The target in this run was a DUF305 domain-containing protein from the bacterium Caulifigura coniformis; the sequence used may be only one domain of it. DUF marks a family defined by sequence, its function not established when it was named.

Target sequence: MVKSMSEMNDMMAKHLGKKDPEFEKRFIDLMIPHHEGAVVMAQQALKEANRPELKKMAEEIIAAQEKEIEQLKKWRRDWYGQKQP

The binder was an antibody Fv, a heavy variable domain (H:) paired with a light one (L:). Residues are numbered sequentially along each chain as shown, not by an antibody scheme.

Starting design: VH: EVQLLESGGGLVQPGGSLRLSCAASGFTSNIHSINWVRQAPGKGLEWVSSISLALGSKYYADSLKGRFTISRDNSKNTLYLQMNSLRAEDTAVYYCARTQYLALDIWGQGTLVTVSS VL: QSVLTQPPSASGTPGQRVTISCTGTSSNAEHLSSMSWYQQLPGTAPKLLIYGDDERASGVPNRFSGSKSGTSASLAISGLRSEDFADYYCGTLDRNTLKWVFGGGTRLEIK

Structures and outcomes alike were computed, and no experiment stands behind any of them.

The site lay on target helices and was mostly polar and charged. Glu59, Glu66 and Glu70 supplied negative charge, Lys47, Lys55 and Lys67 positive charge, and Val39, Val40, Leu46, Ile62 and Ala63 offered small greasy patches. In the starting model, H:Ile31 and H:Leu55 covered the Val39 to Gln44 stretch, H:Leu102 and L:Arg95 met Glu59, and L:Glu55 paired with Lys67. This design was the first current lead.

The first mutant carried H:Ile31→Ala and H:Leu55→Tyr. For this variant, the predicted binding affinity declined sharply, and the lead stayed as it was. H:Ile31 had packed against Glu36 and Val39, with its backbone hydrogen-bonded to Gln43, while H:Leu55 had rested on Gln43 and Gln44. The model could not place the mutant reliably, so its new contacts are unknown. Alanine's smaller side chain probably gave up contact area, but the two mutations cannot be separated.

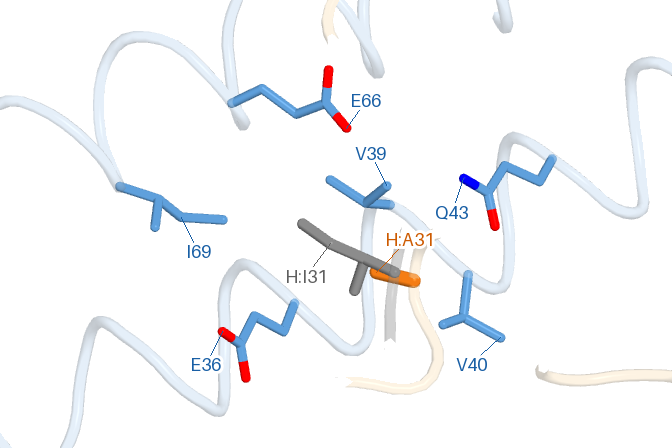
Close-up of H:Ile31→Ala, old side chain gray, new one orange, and target residues including Val39, Val40 and Gln43 blue. The close-ups each come from a single predicted structure, whose polar contacts are dashed; some don't hold up in repeat predictions, and the text doesn't count them.

The next mutant combined H:Gln100→Ala, H:Leu102→Glu and L:Ser33→His. With these mutations, affinity for the target would probably decrease by a large margin, so the lead was kept. H:Gln100 had made only marginal contact with Glu66 and Glu70, but H:Leu102 had packed on Glu59 and L:Ser33 had hydrogen-bonded to that same residue. No dependable placement emerged here either. One likely contributor is charge: H:Glu102 would bring a negative side chain to a negative residue.

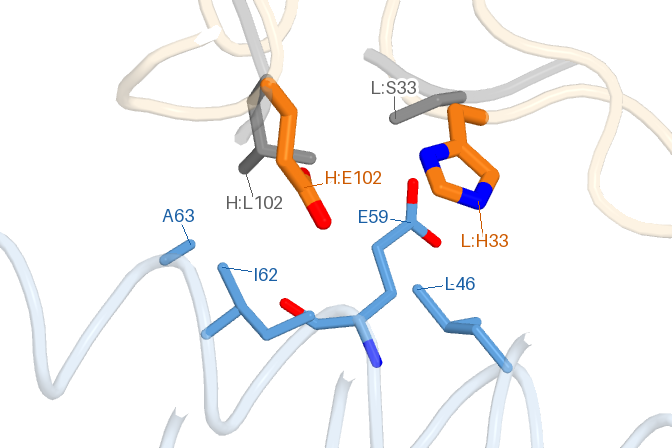
Close-up of H:Leu102→Glu and L:Ser33→His, with target residues Leu46, Glu59, Ile62 and Ala63.

Another mutant took H:Ser29→Ala, H:Leu55→Thr and H:Ser57→Arg. Its affinity probably sank far below the current lead, which did not change. In the lead, H:Ser29 hydrogen-bonded to Glu36, H:Leu55 packed on Gln43 and Gln44, and H:Ser57 both touched and hydrogen-bonded to Lys47. The mutant's own contacts could not be read with any certainty. Arginine facing Lys47 sets like charges near each other, a plausible part of the loss.

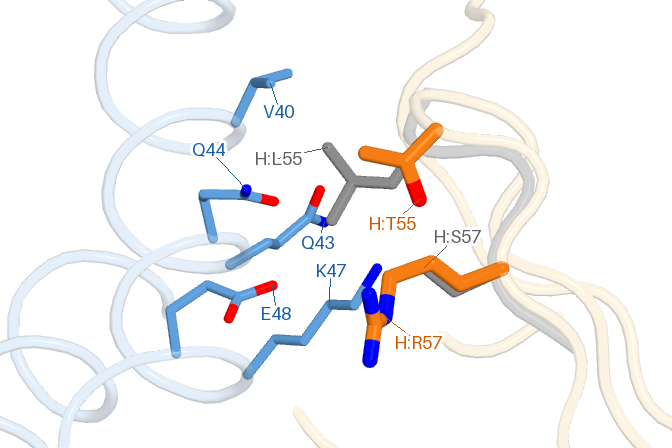
Close-up of H:Leu55→Thr and H:Ser57→Arg, laid onto the earlier design's pose, with target residues including Val40, Gln43, Gln44 and Lys47.

H:Leu55→Thr then appeared again, this time with H:Gln100→Lys. For this pair, the predicted binding affinity declined, less drastically than before, and the lead remained in place. Lysine should suit the acidic neighborhood of Glu66 and Glu70 by charge, yet any such benefit did not rescue the design. The shorter, more polar threonine may have covered Gln43 and Gln44 less well than leucine, though the uncertain model leaves that open.

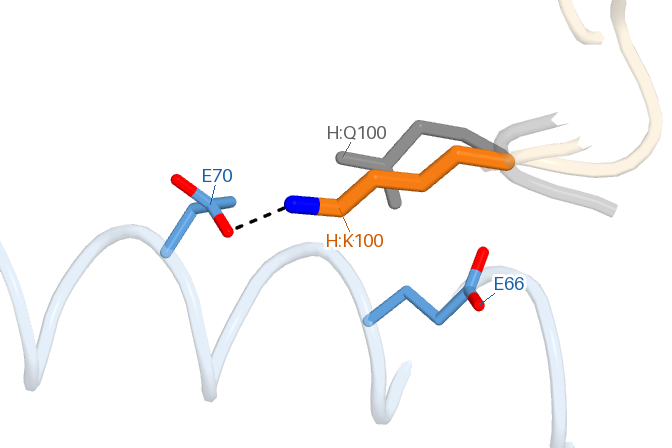
Close-up of H:Gln100→Lys, with target residues Glu66 and Glu70.

The following mutant held H:Ser52→Asn and H:Leu102→Met. With both in place, affinity for the target would probably increase, and this mutant became the current lead. H:Ser52 had hardly met Gln43; H:Asn52 hydrogen-bonded to it, as its larger polar side chain plausibly allowed. H:Met102 stayed on Glu59 and added Ile62. Elsewhere, H:Ile31 reached Val40 and L:Arg95 gained Lys55 and Lys56, while H:Ser57 lost its hydrogen bond to Lys47. Credit belongs to the pair, not to either mutation alone.

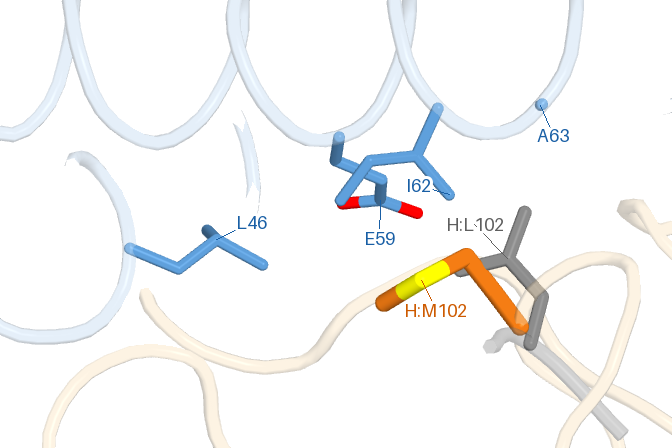
Close-up of H:Leu102→Met, with target residues Leu46, Glu59, Ile62 and Ala63.

On that new background came H:Tyr101→Phe, H:Met102→Leu and L:Ser34→Arg. The triple mutant's affinity probably stayed level with the current lead, so none of the three was carried forward. H:Phe101 kept its backbone hydrogen bond to Glu66 and its packing on Glu66 and Glu70, but not on Lys67. H:Leu102 held Glu59 and Ile62 just as methionine had. L:Arg34 only grazed Glu59, Glu60 and Ala63, where L:Ser34 had hydrogen-bonded to Glu59, and L:Arg95 lost its contacts with Leu46 and Lys55. The contacts suggest a loss more than a tie, and do not explain the even result.

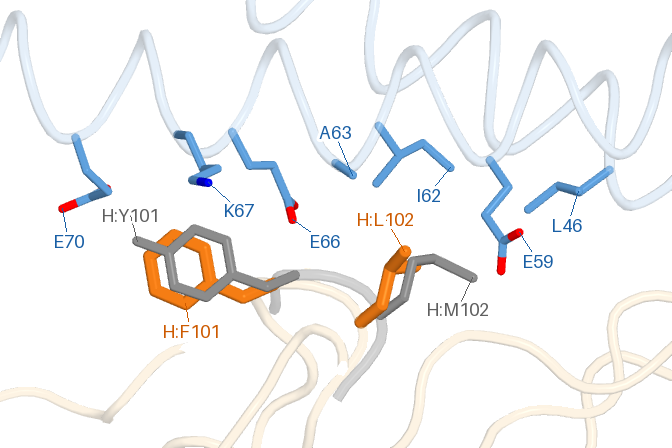
Close-up of H:Tyr101→Phe and H:Met102→Leu, with target residues including Glu59, Ile62, Glu66 and Glu70.

Two of those mutations returned, H:Tyr101→Phe and H:Met102→Leu, now joined by H:Gln100→Tyr. For this variant, the predicted binding affinity improved, and all three mutations entered the current lead. H:Gln100 had hydrogen-bonded to Glu70; H:Tyr100 kept that bond and added packing on Glu66 and Glu70. H:Phe101 and H:Leu102 preserved the contacts of the residues they replaced. Tyrosine's large aromatic ring, with a polar hydroxyl, is a reasonable explanation, but the preceding mutant also differed at L:34, so the comparison does not isolate it.

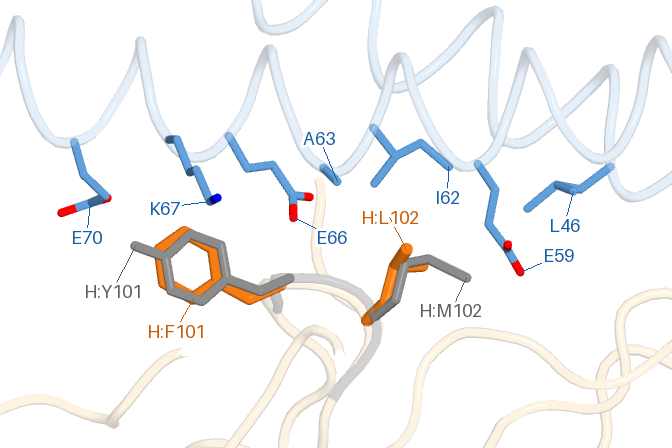
Close-up of H:Tyr101→Phe and H:Met102→Leu, with target residues including Leu46, Glu59, Ile62 and Glu66.

The next mutant bore H:Leu55→Gly, H:Leu102→Asn and L:Leu98→Gly. With these, affinity for the target would probably decrease greatly, and the lead was retained. Neither glycine kept a steady contact: gone were H:Leu55's packing on Gln43 and Gln44 and L:Leu98's on Leu46 and Lys47. H:Asn102 exchanged packing on Glu59 and Ile62 for a hydrogen bond to Glu59. H:Asn52 also lost its bond to Gln43. Losing three greasy side chains at once probably outweighed one new polar contact.

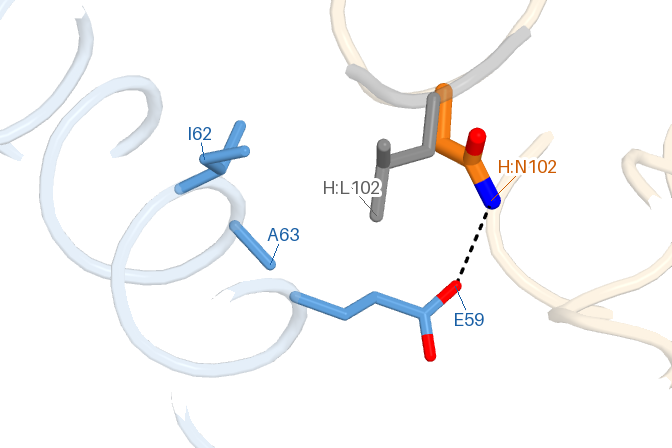
Close-up of H:Leu102→Asn, with target residues Glu59, Ile62 and Ala63.

In the light chain, a mutant brought together L:Ser33→Ala, L:Arg95→Ile and L:Leu98→Arg. Its affinity probably sank far below the current lead, which was left unaltered. L:Ser33 had hydrogen-bonded to Glu59, L:Arg95 had formed a salt bridge with Glu59 and packed on Leu46 and Lys55, and L:Leu98 had covered Leu46 and Lys47. The replacement contacts could not be modelled reliably. Moving positive charge from beside Glu59 to beside Lys47 may well have hurt.

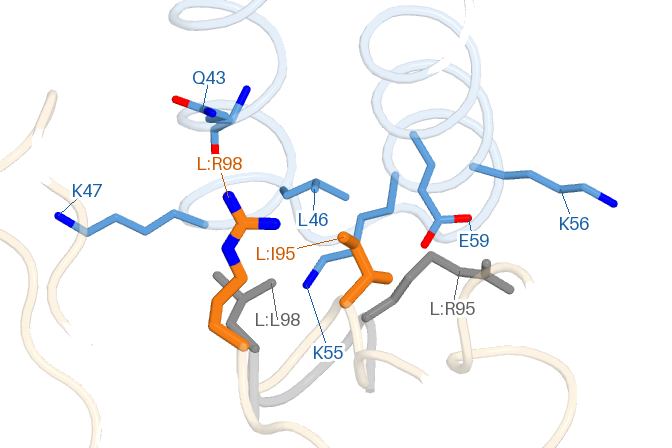
Close-up of L:Arg95→Ile and L:Leu98→Arg, laid onto the earlier design's pose, with target residues including Leu46, Lys47, Lys55 and Glu59.

Larger side chains came next: H:Ser57→Gln, H:Phe101→Trp and H:Leu102→Phe. For this variant, the predicted binding affinity declined, and the lead stood. Yet H:Gln57 gained a hydrogen bond to Gln44, and H:Phe102 added Leu46 to its packing on Glu59 and Ile62. Against that, H:Trp101 packed only on Glu70, L:Ser33 lost its hydrogen bond to Glu59, and L:Arg95 left Lys55. The added bulk may have disturbed neighboring contacts.

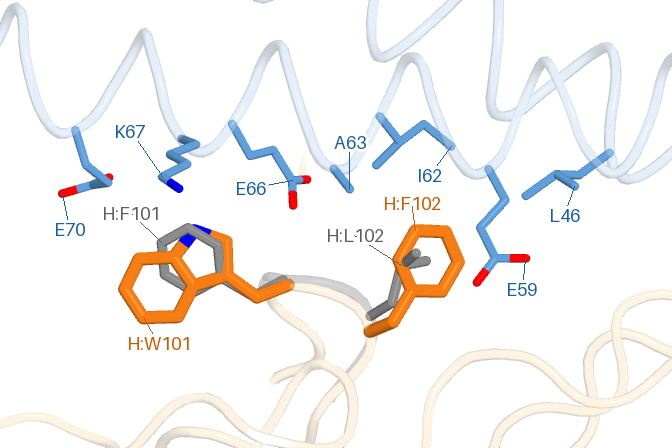
Close-up of H:Leu102→Phe and H:Phe101→Trp, with target residues including Leu46, Glu59, Ile62 and Glu70.

A charge-altering pair followed, H:Tyr100→Lys and L:Glu55→Lys. With both, affinity for the target would probably decrease, so the lead did not move. H:Lys100 did form a salt bridge with Glu70, but gave up the packing on Glu66. L:Glu55 had made a salt bridge with Lys67; L:Lys55 made no steady contact, as expected when like charges meet. The pair cannot show which change cost more.

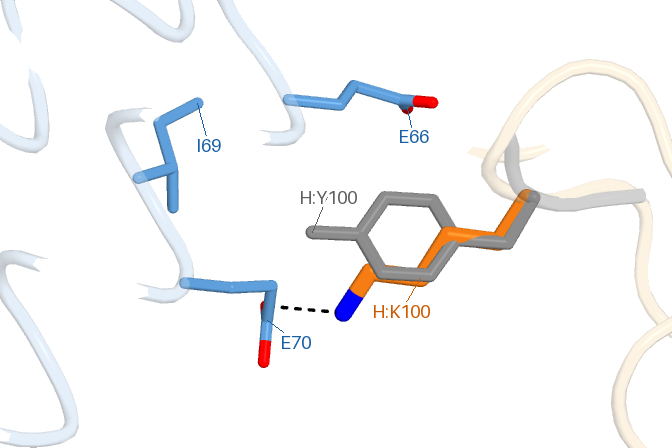
Close-up of H:Tyr100→Lys, with target residues Glu66, Ile69 and Glu70.

Another light-chain mutant had L:Ser34→Arg, L:Arg95→Leu and L:Lys99→Gln. Its affinity probably rose above the current lead, and it took over that role. L:Arg34, which had merely grazed Glu59 in the earlier mutant, now formed a salt bridge and a backbone hydrogen bond with it. L:Leu95 gave up arginine's salt bridge with Glu59 but still packed on Leu46 and Glu59. One reading is that the positive charge facing Glu59 was handed from position 95 to position 34. Position 99 had no steady contact before or after.

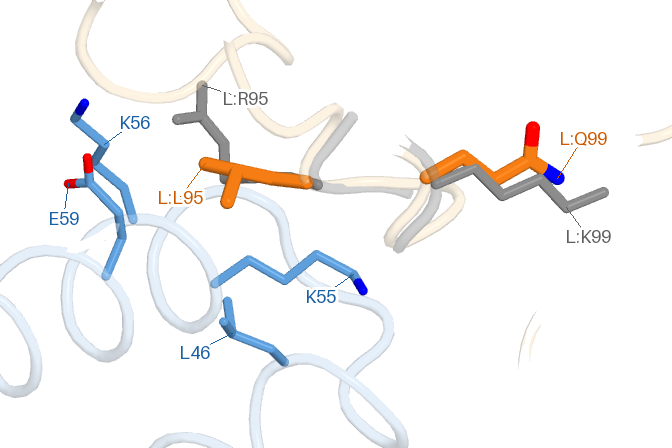
Close-up of L:Arg95→Leu and L:Lys99→Gln, with target residues Leu46, Lys55, Lys56 and Glu59.

Then came H:Leu102→Tyr with L:Ser33→Pro. For this double mutant, the predicted binding affinity declined steeply, and the lead was unchanged. H:Tyr102 kept the packing on Glu59, Ile62 and Ala63 and even hydrogen-bonded to the backbone of Glu59. L:Pro33, however, lost serine's hydrogen bond to Glu59, and L:Arg34 lost its backbone bond there. Proline's side chain cannot hydrogen-bond, which may account for part of the drop.

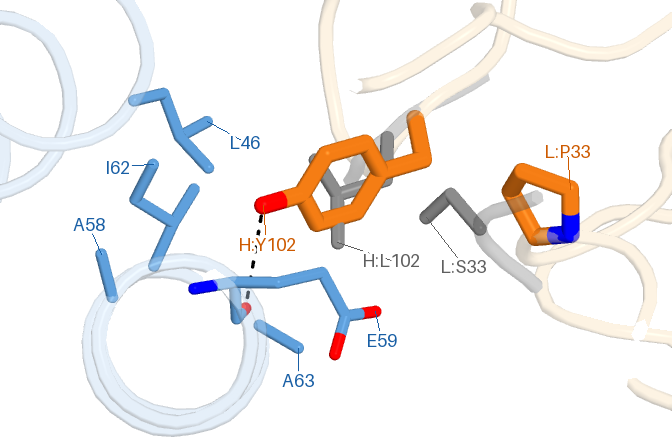
Close-up of H:Leu102→Tyr and L:Ser33→Pro, with target residues including Leu46, Glu59, Ile62 and Ala63.

The next mutant joined H:Asn52→Val, H:Ala54→Glu and L:Leu98→Met. With this set, affinity for the target would probably decrease markedly, and the lead held. H:Asn52 had hydrogen-bonded to Gln43, H:Ala54 had packed on Val40, and L:Leu98 had covered Leu46 and Lys47. The mutant's placement was too uncertain to read contacts from. Valine cannot replace asparagine's side-chain hydrogen bond, and a charged glutamate is a poor match for Val40; either may have contributed.

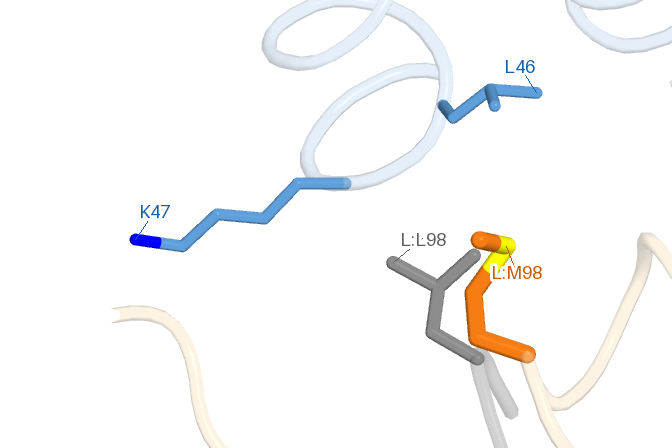
Close-up of L:Leu98→Met, with target residues Leu46 and Lys47.

A further mutant carried H:Asn52→Leu, H:Tyr100→Phe and H:Leu102→Gly. Its affinity probably sank far below the current lead, which again was kept. H:Leu52 had no steady contact, so the bond to Gln43 was lost. H:Phe100 still packed on Glu66 and Glu70 but without tyrosine's hydrogen bond to Glu70. H:Gly102 hardly touched the target, having no side chain to cover Glu59, Ile62 and Ala63, a likely part of the fall.

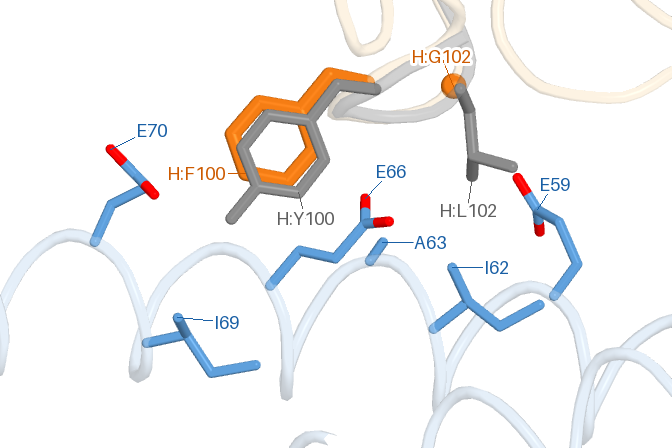
Close-up of H:Tyr100→Phe and H:Leu102→Gly, with target residues including Glu59, Ile62, Glu66 and Glu70.

The best design overall was therefore the mutant that introduced L:Arg34, L:Leu95 and L:Gln99, on top of H:Asn52, H:Tyr100 and H:Phe101. It was predicted to bind far better than the starting design, with moderate confidence in its modelled interface.

Best design: VH: EVQLLESGGGLVQPGGSLRLSCAASGFTSNIHSINWVRQAPGKGLEWVSSINLALGSKYYADSLKGRFTISRDNSKNTLYLQMNSLRAEDTAVYYCARTYFLALDIWGQGTLVTVSS VL: QSVLTQPPSASGTPGQRVTISCTGTSSNAEHLSRMSWYQQLPGTAPKLLIYGDDERASGVPNRFSGSKSGTSASLAISGLRSEDFADYYCGTLDLNTLQWVFGGGTRLEIK

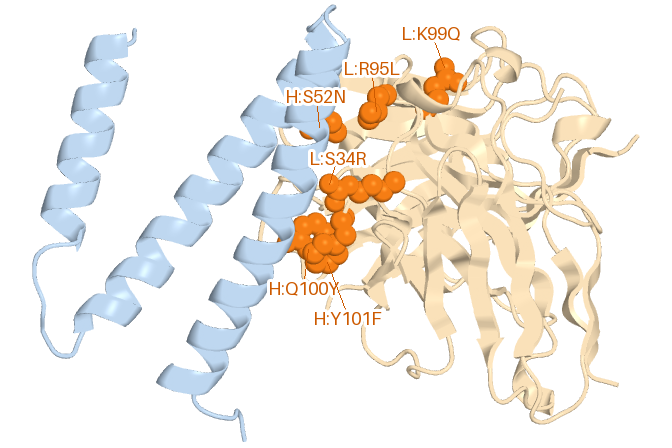
The whole complex, target pale blue and binder pale orange, with side chains that differ from the starting design as orange spheres.

What did this target want from a binder? Because mutations always came in groups, these lessons are what the predictions favor, not proven rules for single positions. At H:102, they favor a medium-sized greasy side chain over Glu59 and Ile62: leucine and methionine both served, while glutamate, asparagine, glycine, phenylalanine and tyrosine all appeared in weaker designs. Leucine is likewise favored at H:55, over Gln43 and Gln44, and at L:98, over Leu46 and Lys47; every replacement tried at either position came with a decline. H:Ile31 and H:Ala54 are best left to cover Val39 and Val40.

Polar contacts matter around that core. Asparagine at H:52 suits Gln43, and tyrosine at H:100 offers Glu70 both packing and a hydrogen bond. Phenylalanine is well tolerated at H:101, whose backbone bonds to Glu66. L:Ser33 is worth keeping for Glu59, and L:Glu55 for Lys67. Arginine at L:34 can answer Glu59's charge, though its benefit appeared only alongside leucine at L:95 and glutamine at L:99. The patterns to avoid are negative charge beside Glu59, positive charge beside Lys47 or Lys67, and glycine where a greasy side chain covers the helices. Finally, a new hydrogen bond or salt bridge did not guarantee a better prediction when other contacts were lost.